# Substitutions in an antibody Fv designed against a peroxiredoxin

The target is a peroxiredoxin from Pseudomonadota, possibly a single domain of the full protein. The site spans helical faces rich in alanine and leucine, with neighbouring loops and strands that present both acidic and basic side chains.

Target sequence: MPGVRGLTIVVASTDAERFGSACTLASAHAALGGRTRLYLHDAAVRVLTAEHRLLATAQELGVAVIACQTGLAAQGVALPAGTEGGGMVSLLADLGDDRLIVV

Starting Fv: VH: EVQLQESGAELMKPGASVKISCKATGYTFTVYKIEWIKQRPGHSLEWIGEIAVFYGITYYNEKVKGKVTFTADASSNTAYMQLSSLTSEDSAVYYCARMRPDGIYWGQGTTLTVSS VL: DIELTQSPATLSVTPGDSVSLSCRASQSVRKYLHWYQQKSHESPRLLIKYATTLISGIPSRFSGSGSGTDFTLSINSVETEDFGVYFCQQSDETQKTFGGGTKLDIK

Predicted structure:
């Protein structure tokens, strides 16, 4: 088995620099072969309203992007193709032995 | 319209080496992964491994250890898979593939025939 | 390795029938299970990503369900273009694996 432990990153802030750092971390982990999830919590789903280069790069490396369903509804944001809807409970239920980081 | 273009069919003798290419055209990203998959006639798909092109990071299926080498030329958006010490067990179609936000794009496949 | 066992190996149906194809994993792969269709002499085509997410451009008669170890691909009212081989594939770990395939044949 590969020795790379999975990583789940919760984006809890709307700050652009923190979001860029979260995408960069996700991309680096995925490039190292690690299973990587990026969860957009609440208002953070607003990043899906426009193209974001660092997010697109993460997805090209196989990072799974999960958007908070209640956040999508509250922000009036449609779920883009290739992005999955979810919530914190389902995220944690699927965590396994992943590292969990909040940004 | 991103496309993966693989090199043409190969007819090889046992013991030889072959290098299969996979060129990405119409691609605007500088960082991506290429997956390599083998399919023998009448068999299922077998993952061979992957390369993160810009970084040069590789992972191989343990069953192909020592048989397969991945390389890439980022300036030409071309990934390569080299197979060494060919045997009849290496006769198969070899696909390259890449993940995108809206799905996976497969190359057309490269047929390798190893025959004495 | 995570083994994926698909059943049945072959399924013979008449166009208009509804079918379900099974994929069972030897250990939990959570939702990181994907479905492909392969027609004769073609590259595989992704149908379903992450167990349930239908890929853009794939007809709505296809759907996926399950999580953990048991997964199902369903085709509601099979059409003639649906005949071919269907594979499941897991990506829960770096080393990916494919199921043995289910051949969907015309009866």
């Amino acid at each position: 088995m590969p020795g790379v432990r999975g990583l789940t990153i919760v984006v809890a802030s709307t700050d652009a620099e923190r979001f860029g750092s979260a995408c960069t971390l996700a991309s680096a982990h995925a490039a190292l072969g690690g299973r990587t999830r990026l969860y957009l919590h609440d208002a953070a789903v607003r990043v899906l309203t426009a193209e974001h280069r660092l997010l697109a790069t993460a997805q090209e490396l196989g990072v799974a992007v999960i958007a908070c369903q209640t956040g999508l509804a509250a922000q009036g944001v449609a779920l883009p193709a290739g992005t999955e809807g979810g919530g914190m409970v389902s995220l944690l239920a699927d965590l396994g032995d992943d590292r969990l980081i909040v940004v | 319209e991103v496309q993966l273009q693989e090199s043409g069919a190969e007819l090889m003798k046992p013991g030889a080496s072959v290098k299969i290419s996979c060129k990405a055209t119409g691609y605007t990203f500088t960082v991506y992964k290429i997956e390599w998959i083998k399919q023998r006639p009448g068999h299922s798909l077998e993952w061979i491994g992957e390369i993160a092109v810009f970084y040069g990071i590789t992972y191989y299926n343990e069953k192909v250890k020592g048989k397969v080498t991945f390389t890439a030329d980022a300036s030409s958006n071309t990934a390569y898979m080299q197979l060494s010490s060919l045997t009849s067990e290496d006769s198969a179609v070899y696909y390259c593939a890449r993940m995108r936000p809206d799905g996976i794009y497969w190359g057309q496949g490269t047929t390798l025939t190893v025959s004495s | 390795d995570i083994e994926l066992t698909q059943s049945p190996a072959t399924l013979s149906v008449t166009p208009g029938d509804s079918v379900s194809l099974s994929c069972r994993a030897s250990q939990s792969v959570r939702k990181y299970l994907h479905w492909y269709q392969q027609k004769s002499h073609e590259s595989p085509r992704l149908l379903i990503k992450y167990a349930t997410t239908l890929i853009s451009g794939i007809p709505s008669r296809f759907s996926g369900s399950g999580s953990g170890t048991d997964f199902t691909l369903s085709i509601n009212s099979v059409e003639t273009e649906d005949f071919g081989v269907y594979f499941c594939q897991q990506s829960d770990e770096t080393q990916k694996t494919f199921g043995g395939g289910t051949k969907l044949d015309i009866k």

All structures and binding effects here are computed rather than measured, and may be mistaken. Numbering is sequential along each chain, not by an antibody scheme. Each variant is compared with the parent sequence, the best design up to that point, and a substitution is carried forward only where stated.

## 1. Heavy-chain K33R

Heavy-chain Lys33, in CDR-H1, hydrogen-bonds to the backbone of target Ala30. Given K33R, the variant is expected to fall far short of the parent sequence in binding the target. No reliable complex emerges, so the new contacts are unknown. Arginine keeps the charge, but its broader guanidinium group may fit this spot less well than lysine's compact tip.

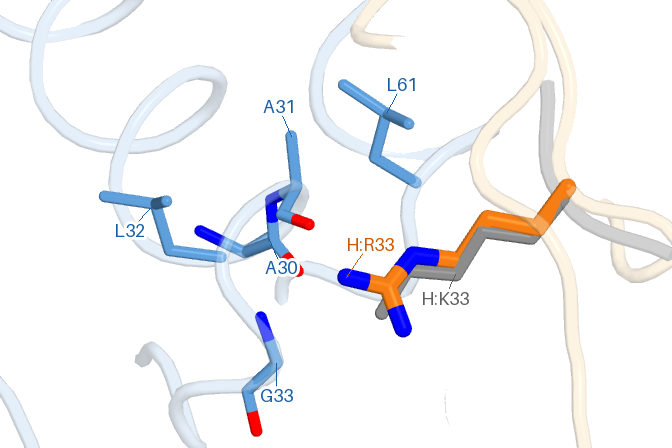
Heavy-chain K33R overlaid on the parent pose near target Ala30, Ala31 and Leu61, with the old side chain gray, the new one orange and target residues blue. In every panel, a dashed line is a polar contact in that particular model; the text follows the consensus of the predictions, so the two can differ.

## 2. Heavy-chain A52F

Heavy-chain Ala52, in CDR-H2, only grazes target Ala31. The computed result for A52F is much weaker binding. The variant cannot be placed on the target with confidence, leaving no contacts to explain why the ring fares poorly in this background.

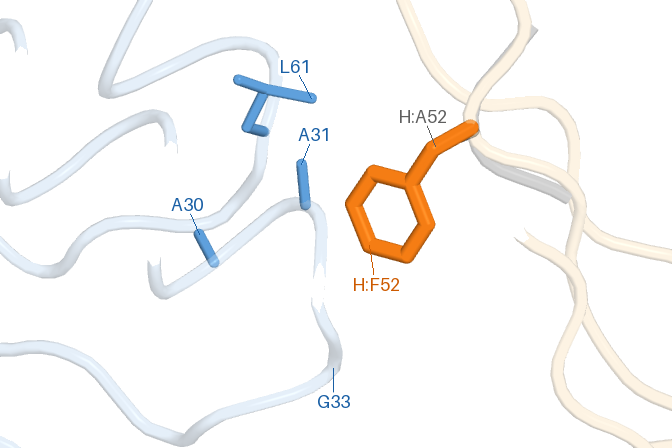
Heavy-chain A52F overlaid on the parent pose near target Ala30, Ala31 and Leu61.

## 3. Light-chain D92E

Light-chain Asp92, in CDR-L3, lies against target Arg35, forming a salt bridge through its side chain and a hydrogen bond through its backbone. With D92E, predicted affinity is neither appreciably raised nor lowered. Glutamate keeps both polar interactions but loses the packing, suggesting that either acid can reach the flexible arginine. Elsewhere, light-chain Thr53 meets target Glu84, and light-chain Tyr32 leaves target Arg37.

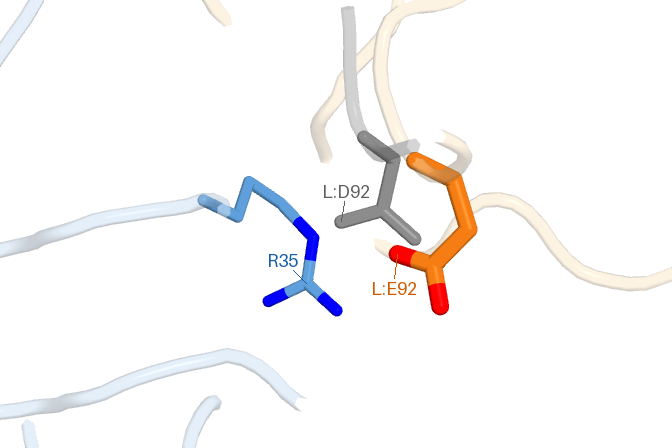
Light-chain D92E beside target Arg35.

## 4. Heavy-chain Y59D

Heavy-chain Tyr59, in CDR-H2, rests on target Leu32 and Gly33 and hydrogen-bonds to the Leu32 backbone. Checked in silico, Y59D looks like a major downgrade, and no dependable pose is found. Aspartate probably lacks both the reach and the flat surface of tyrosine, and its carboxylate cannot donate a hydrogen bond to a backbone carbonyl.

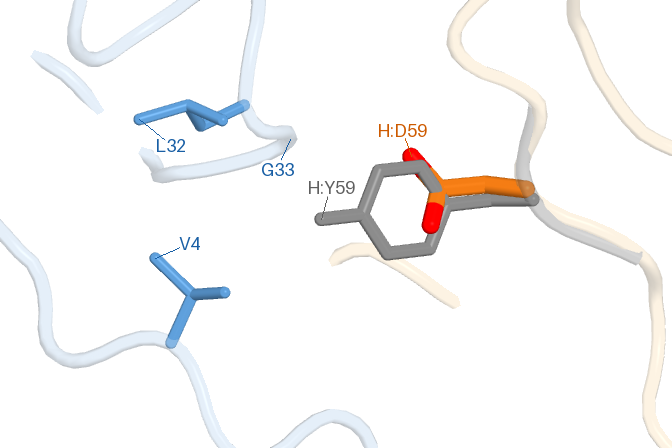
Heavy-chain Y59D overlaid on the parent pose near target Leu32 and Gly33.

## 5. Heavy-chain F29S

Heavy-chain Phe29, in CDR-H1, packs against target Ala56 and Glu60. F29S is predicted to be favorable for binding. Serine hardly reaches Glu60, but CDR-H3 gains contact: heavy-chain Met99 packs on target Glu60, and heavy-chain Pro101 on target Ala56 and Glu60. Removing the ring apparently lets that loop settle against the same helix. F29S enters the parent sequence.

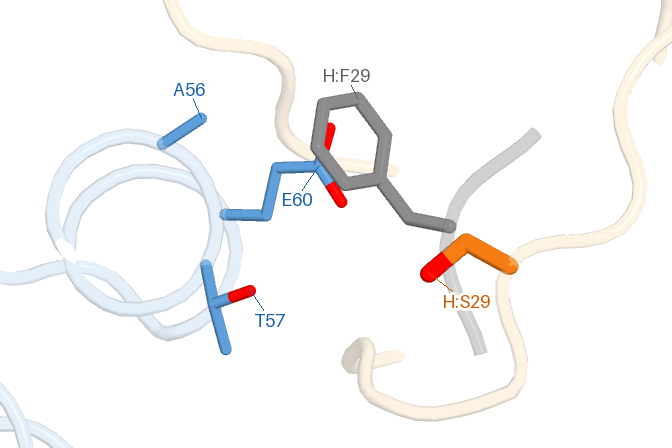
Heavy-chain F29S beside target Ala56, Thr57 and Glu60.

## 6. Light-chain Y32R

Light-chain Tyr32, in CDR-L1, packs against target Arg37. Given Y32R, the variant is expected to bind far less well than the parent sequence. Its placement is too uncertain to assign contacts. A plausible cause is that a ring suited to lying against arginine gives way to a positive charge, repelled by target Arg35 and Arg37.

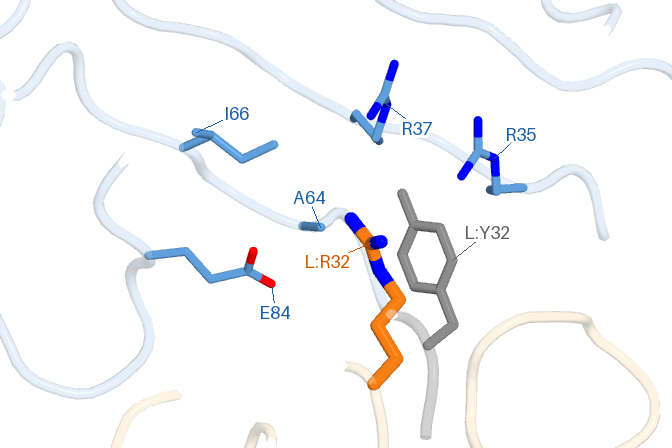
Light-chain Y32R near target Arg35, Arg37 and Glu84.

## 7. Light-chain R30N

Light-chain Arg30, in CDR-L1, forms a salt bridge with target Asp98, packs on Asp94 and hydrogen-bonds to the backbone of Asp94 and Leu95. It also sits near the like charges of target Arg35 and Arg37. For R30N, computed binding is essentially unaltered. Asparagine only brushes target Arg35 and Asp94, and light-chain Asp92 loses its backbone hydrogen bond to Arg35. Relief from repulsion may offset the lost attractions.

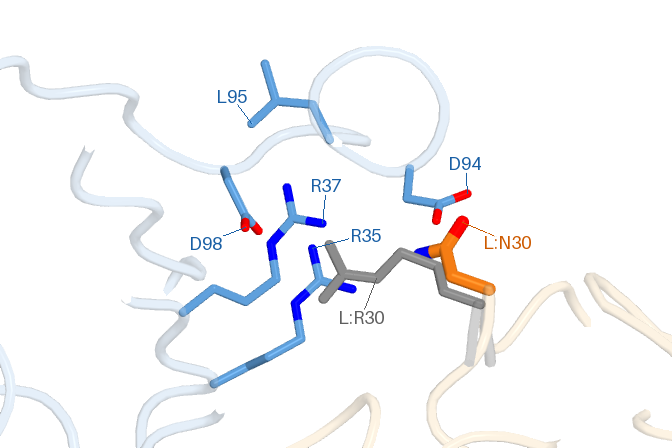
Light-chain R30N near target Arg35, Arg37, Asp94, Leu95 and Asp98.

## 8. Light-chain Y50D

Light-chain Tyr50, in CDR-L2, lies on target Ala64 and Glu84. With Y50D, modelled affinity stays about level with that of the parent sequence. Aspartate brings a like charge close to Glu84, while heavy-chain Met99 and Pro101 lose the packing gained with F29S. Both changes would ordinarily carry a cost, so the contacts do not account for this tolerance.

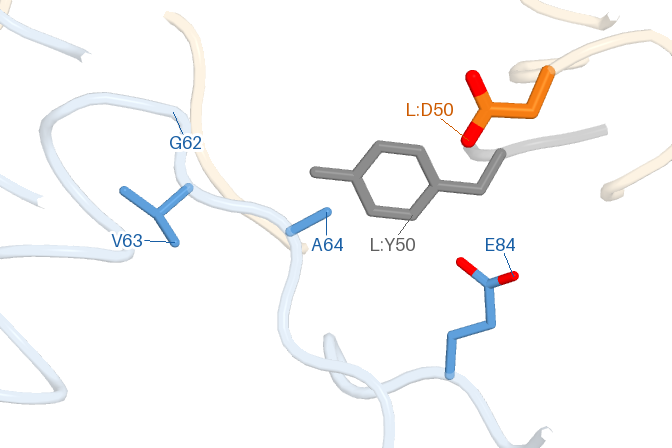
Light-chain Y50D near target Ala64 and Glu84.

## 9. Heavy-chain K33R with Ser29 present

In the current parent sequence, heavy-chain Lys33 hydrogen-bonds to the backbone of target Ala30 and Leu61 and packs on Leu61. Tested in silico, K33R looks like a downgrade. Arginine keeps the hydrogen bonds but not the packing, and light-chain Thr94 stops packing on target Gly33. As with the first variant, shape rather than charge is the likely difficulty.

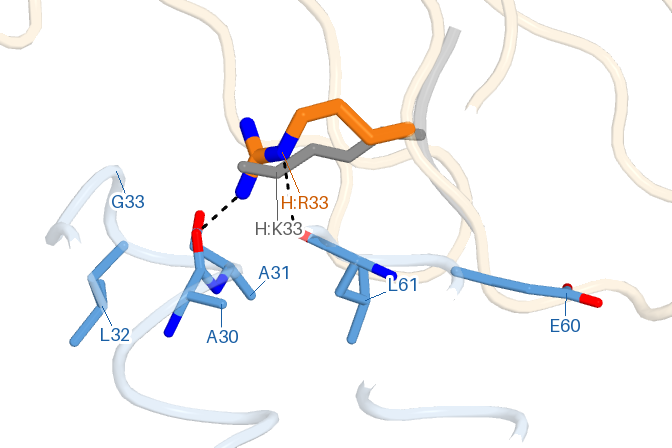
Heavy-chain K33R beside target Ala30 and Leu61.

## 10. Heavy-chain A52F with Ser29 present

Heavy-chain Ala52 now packs against target Ala31. A52F is predicted to favor binding. The ring covers target Ala30, Ala31 and Leu61, a nonpolar patch that plausibly rewards burial. Heavy-chain Tyr55 gains packing on target Ala28, and heavy-chain Tyr59 gains hydrogen bonds to the backbone of target Ala31 and Gly33. Among the losses are the bond from heavy-chain Lys33 to target Ala30 and the packing of heavy-chain Ile57 on target Leu32.

Only heavy-chain F29S separates this variant from the second, suggesting that Ser29 permits a fit that accommodates the ring. A52F joins the parent sequence.

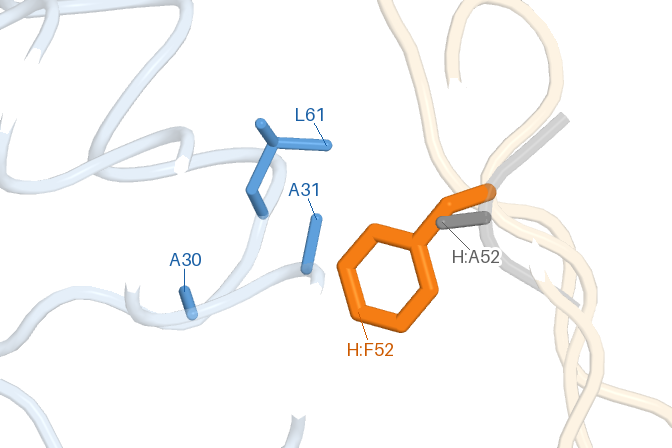
Heavy-chain A52F beside target Ala30, Ala31 and Leu61.

## 11. Heavy-chain M99R

Heavy-chain Met99, in CDR-H3, packs against target Glu60 and Gly62. Given M99R, the variant is expected to roughly equal the parent sequence in binding. Arginine stays against Glu60 without forming a salt bridge and loses Gly62. Its aliphatic stem probably stands in for methionine, while the charge adds little.

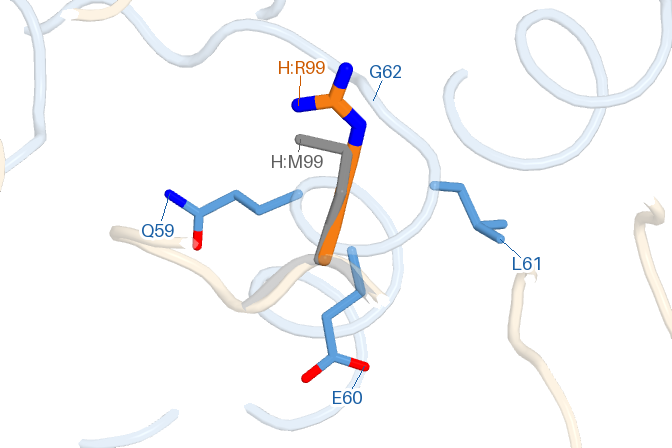
Heavy-chain M99R near target Glu60 and Gly62.

## 12. Heavy-chain Y32F

Heavy-chain Tyr32, in CDR-H1, makes only glancing contact with target Leu61. The computation for Y32F gives weaker binding. Phenylalanine touches Leu61 just as lightly, but heavy-chain Met99 loses its packing on target Gly62. The hydroxyl may help position the neighbouring loop, although the direct contacts offer no explanation.

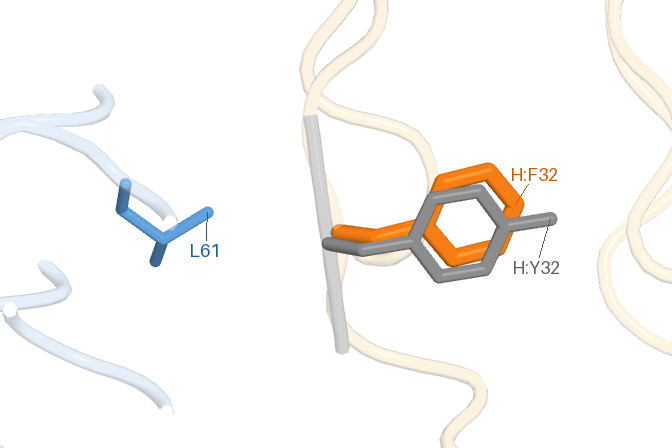
Heavy-chain Y32F near target Leu61.

## 13. Heavy-chain Y55R

Heavy-chain Tyr55, in CDR-H2, lies across target Ala28 and Ala31. With Y55R, predicted affinity is sharply lowered, and no credible binding mode is obtained. These alanines present methyl groups that suit an aromatic face, and probably offer little to compensate for stripping water from a charged group.

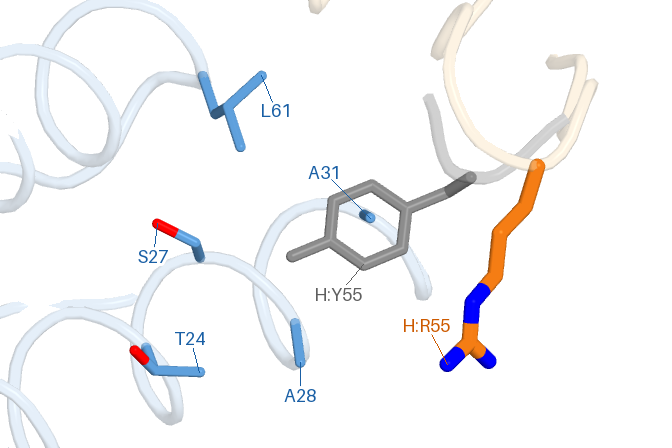
Heavy-chain Y55R overlaid on the parent pose near target Ala28 and Ala31.

## 14. Light-chain K49H

Light-chain Lys49, a framework residue, packs on target Gly82 and hydrogen-bonds to its backbone. In silico, K49H appears to be a step down. Histidine scarcely reaches Gly82, and heavy-chain Asp102 loses contact with target Ala81. Heavy-chain Arg100 gains a salt bridge to target Glu60, evidently not enough to compensate. Lysine's length seems necessary to engage this target loop.

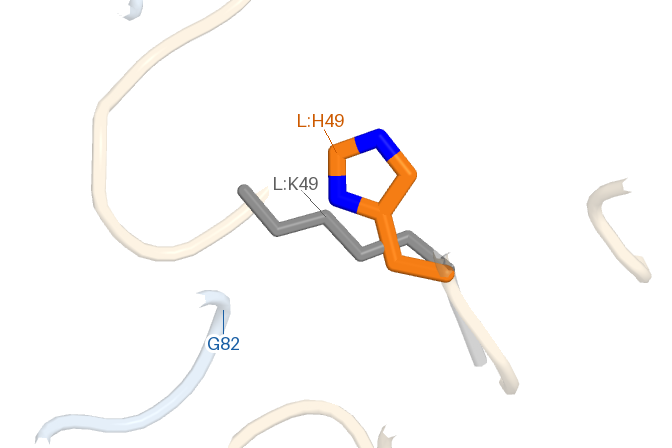
Light-chain K49H beside target Gly82.

## 15. Heavy-chain S29Y

Heavy-chain Ser29 sits at the margin of contact with target Arg53 and Glu60. S29Y is predicted to be strongly unfavorable for binding. Tyrosine packs on Arg53, but heavy-chain Met99 leaves target Gly62, heavy-chain Asp102 leaves target Ala81, and light-chain Arg30 loses its hydrogen bond to target Asp94. Together with F29S, this suggests that a ring here hinders the seating of the wider interface.

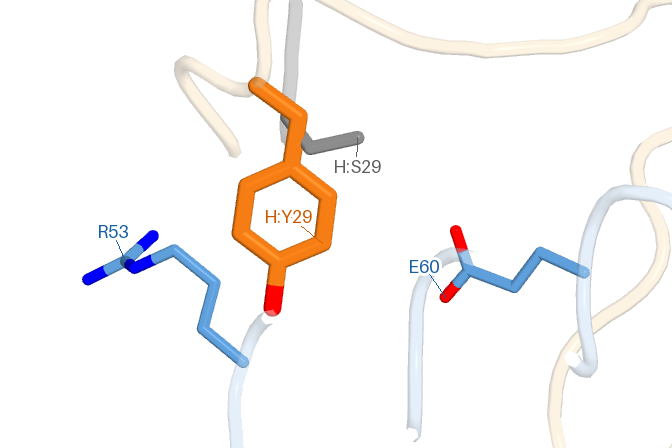
Heavy-chain S29Y near target Arg53 and Glu60.

## 16. Heavy-chain F52R

Heavy-chain Phe52 covers target Ala30, Ala31 and Leu61. Given F52R, the variant is expected to trail the parent sequence by a wide margin in binding. Arginine hydrogen-bonds to the backbone of Ala30 and Ala31 but packs only on Ala31. Heavy-chain Tyr55, Ile57 and Tyr59 lose contacts along the same helix, while heavy-chain Val31 gains target Leu61 and heavy-chain Arg100 pairs with target Glu60. The new polar interactions apparently cannot replace the nonpolar cluster around the ring.

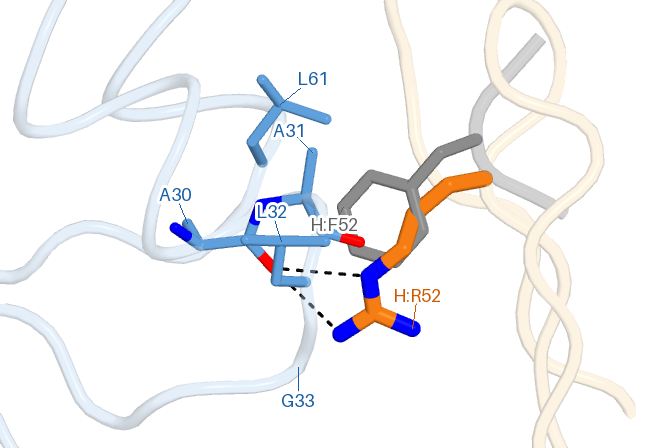
Heavy-chain F52R beside target Ala30, Ala31 and Leu61.

## 17. Light-chain D92Y

In the present parent sequence, light-chain Asp92 has only slight contact with target Arg35. The computed effect of D92Y is tighter binding. Tyrosine packs on Arg35, and the backbone hydrogen bond to that residue returns. Light-chain Arg30 stops packing on Arg35 and gains a salt bridge with target Asp94, while light-chain Thr94 loses its hydrogen bond to target Gly33. An aromatic face, perhaps through a cation–π interaction, may hold the arginine better than a loosely engaged acid. D92Y is carried forward.

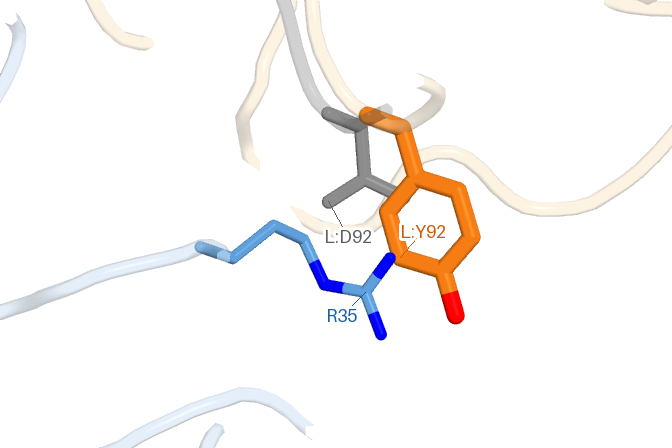
Light-chain D92Y beside target Arg35.

## 18. Light-chain Y92L

Light-chain Tyr92 packs on target Arg35 and hydrogen-bonds to it through the main chain. With Y92L, modelled affinity is lowered. Leucine keeps the packing but loses the hydrogen bond, and heavy-chain Arg100 gains a salt bridge to target Glu60. Nonpolar bulk alone seems insufficient, consistent with a role for the ring. Tyr92 is retained.

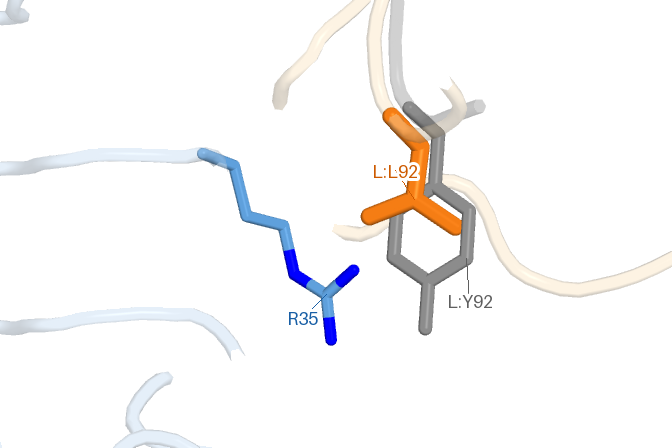
Light-chain Y92L beside target Arg35.

## Overall best design

The best design combines heavy-chain F29S+A52F with light-chain D92Y. It is predicted to bind far better than the starting Fv, with a confidently modelled interface.

Final Fv: VH: EVQLQESGAELMKPGASVKISCKATGYTSTVYKIEWIKQRPGHSLEWIGEIFVFYGITYYNEKVKGKVTFTADASSNTAYMQLSSLTSEDSAVYYCARMRPDGIYWGQGTTLTVSS VL: DIELTQSPATLSVTPGDSVSLSCRASQSVRKYLHWYQQKSHESPRLLIKYATTLISGIPSRFSGSGSGTDFTLSINSVETEDFGVYFCQQSYETQKTFGGGTKLDIK

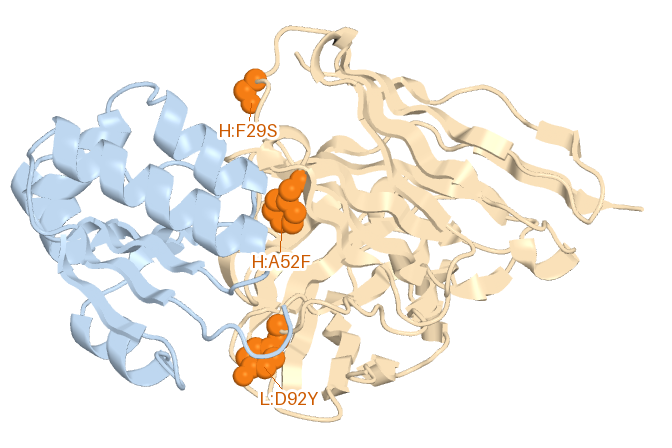
The whole final complex, with the target pale blue, the Fv pale orange and side chains that differ from the start shown as orange spheres.

## What the predictions favor at this site

On the helical surface formed by target Ala28, Ala30, Ala31 and Leu61, the predictions favor aromatic cover from heavy-chain Phe52 and Tyr55, with heavy-chain Tyr59 bonding to the target backbone from Ala31 to Gly33. Arginine at heavy-chain 52 or 55 and aspartate at 59 are strongly disfavored. Heavy-chain position 29 is best kept small: serine there accompanies closer CDR-H3 packing on target Ala56 and Glu60, and Phe52 helps only once it is present. Lysine is preferred to arginine at heavy-chain 33, and tyrosine to phenylalanine at heavy-chain 32.

Against target Arg35 and Arg37, the predictions favor tyrosine at light-chain 32 and 92, disfavoring arginine at the former and leucine at the latter. The backbone of target Gly82 is better served by the long lysine at light-chain 49 than by histidine. Light-chain 30 and 50 and heavy-chain 99 tolerate the substitutions tried. Overall, the models favor close packing and backbone hydrogen bonds over added charge, and a salt bridge to target Glu60 does not rescue a variant that gives them up.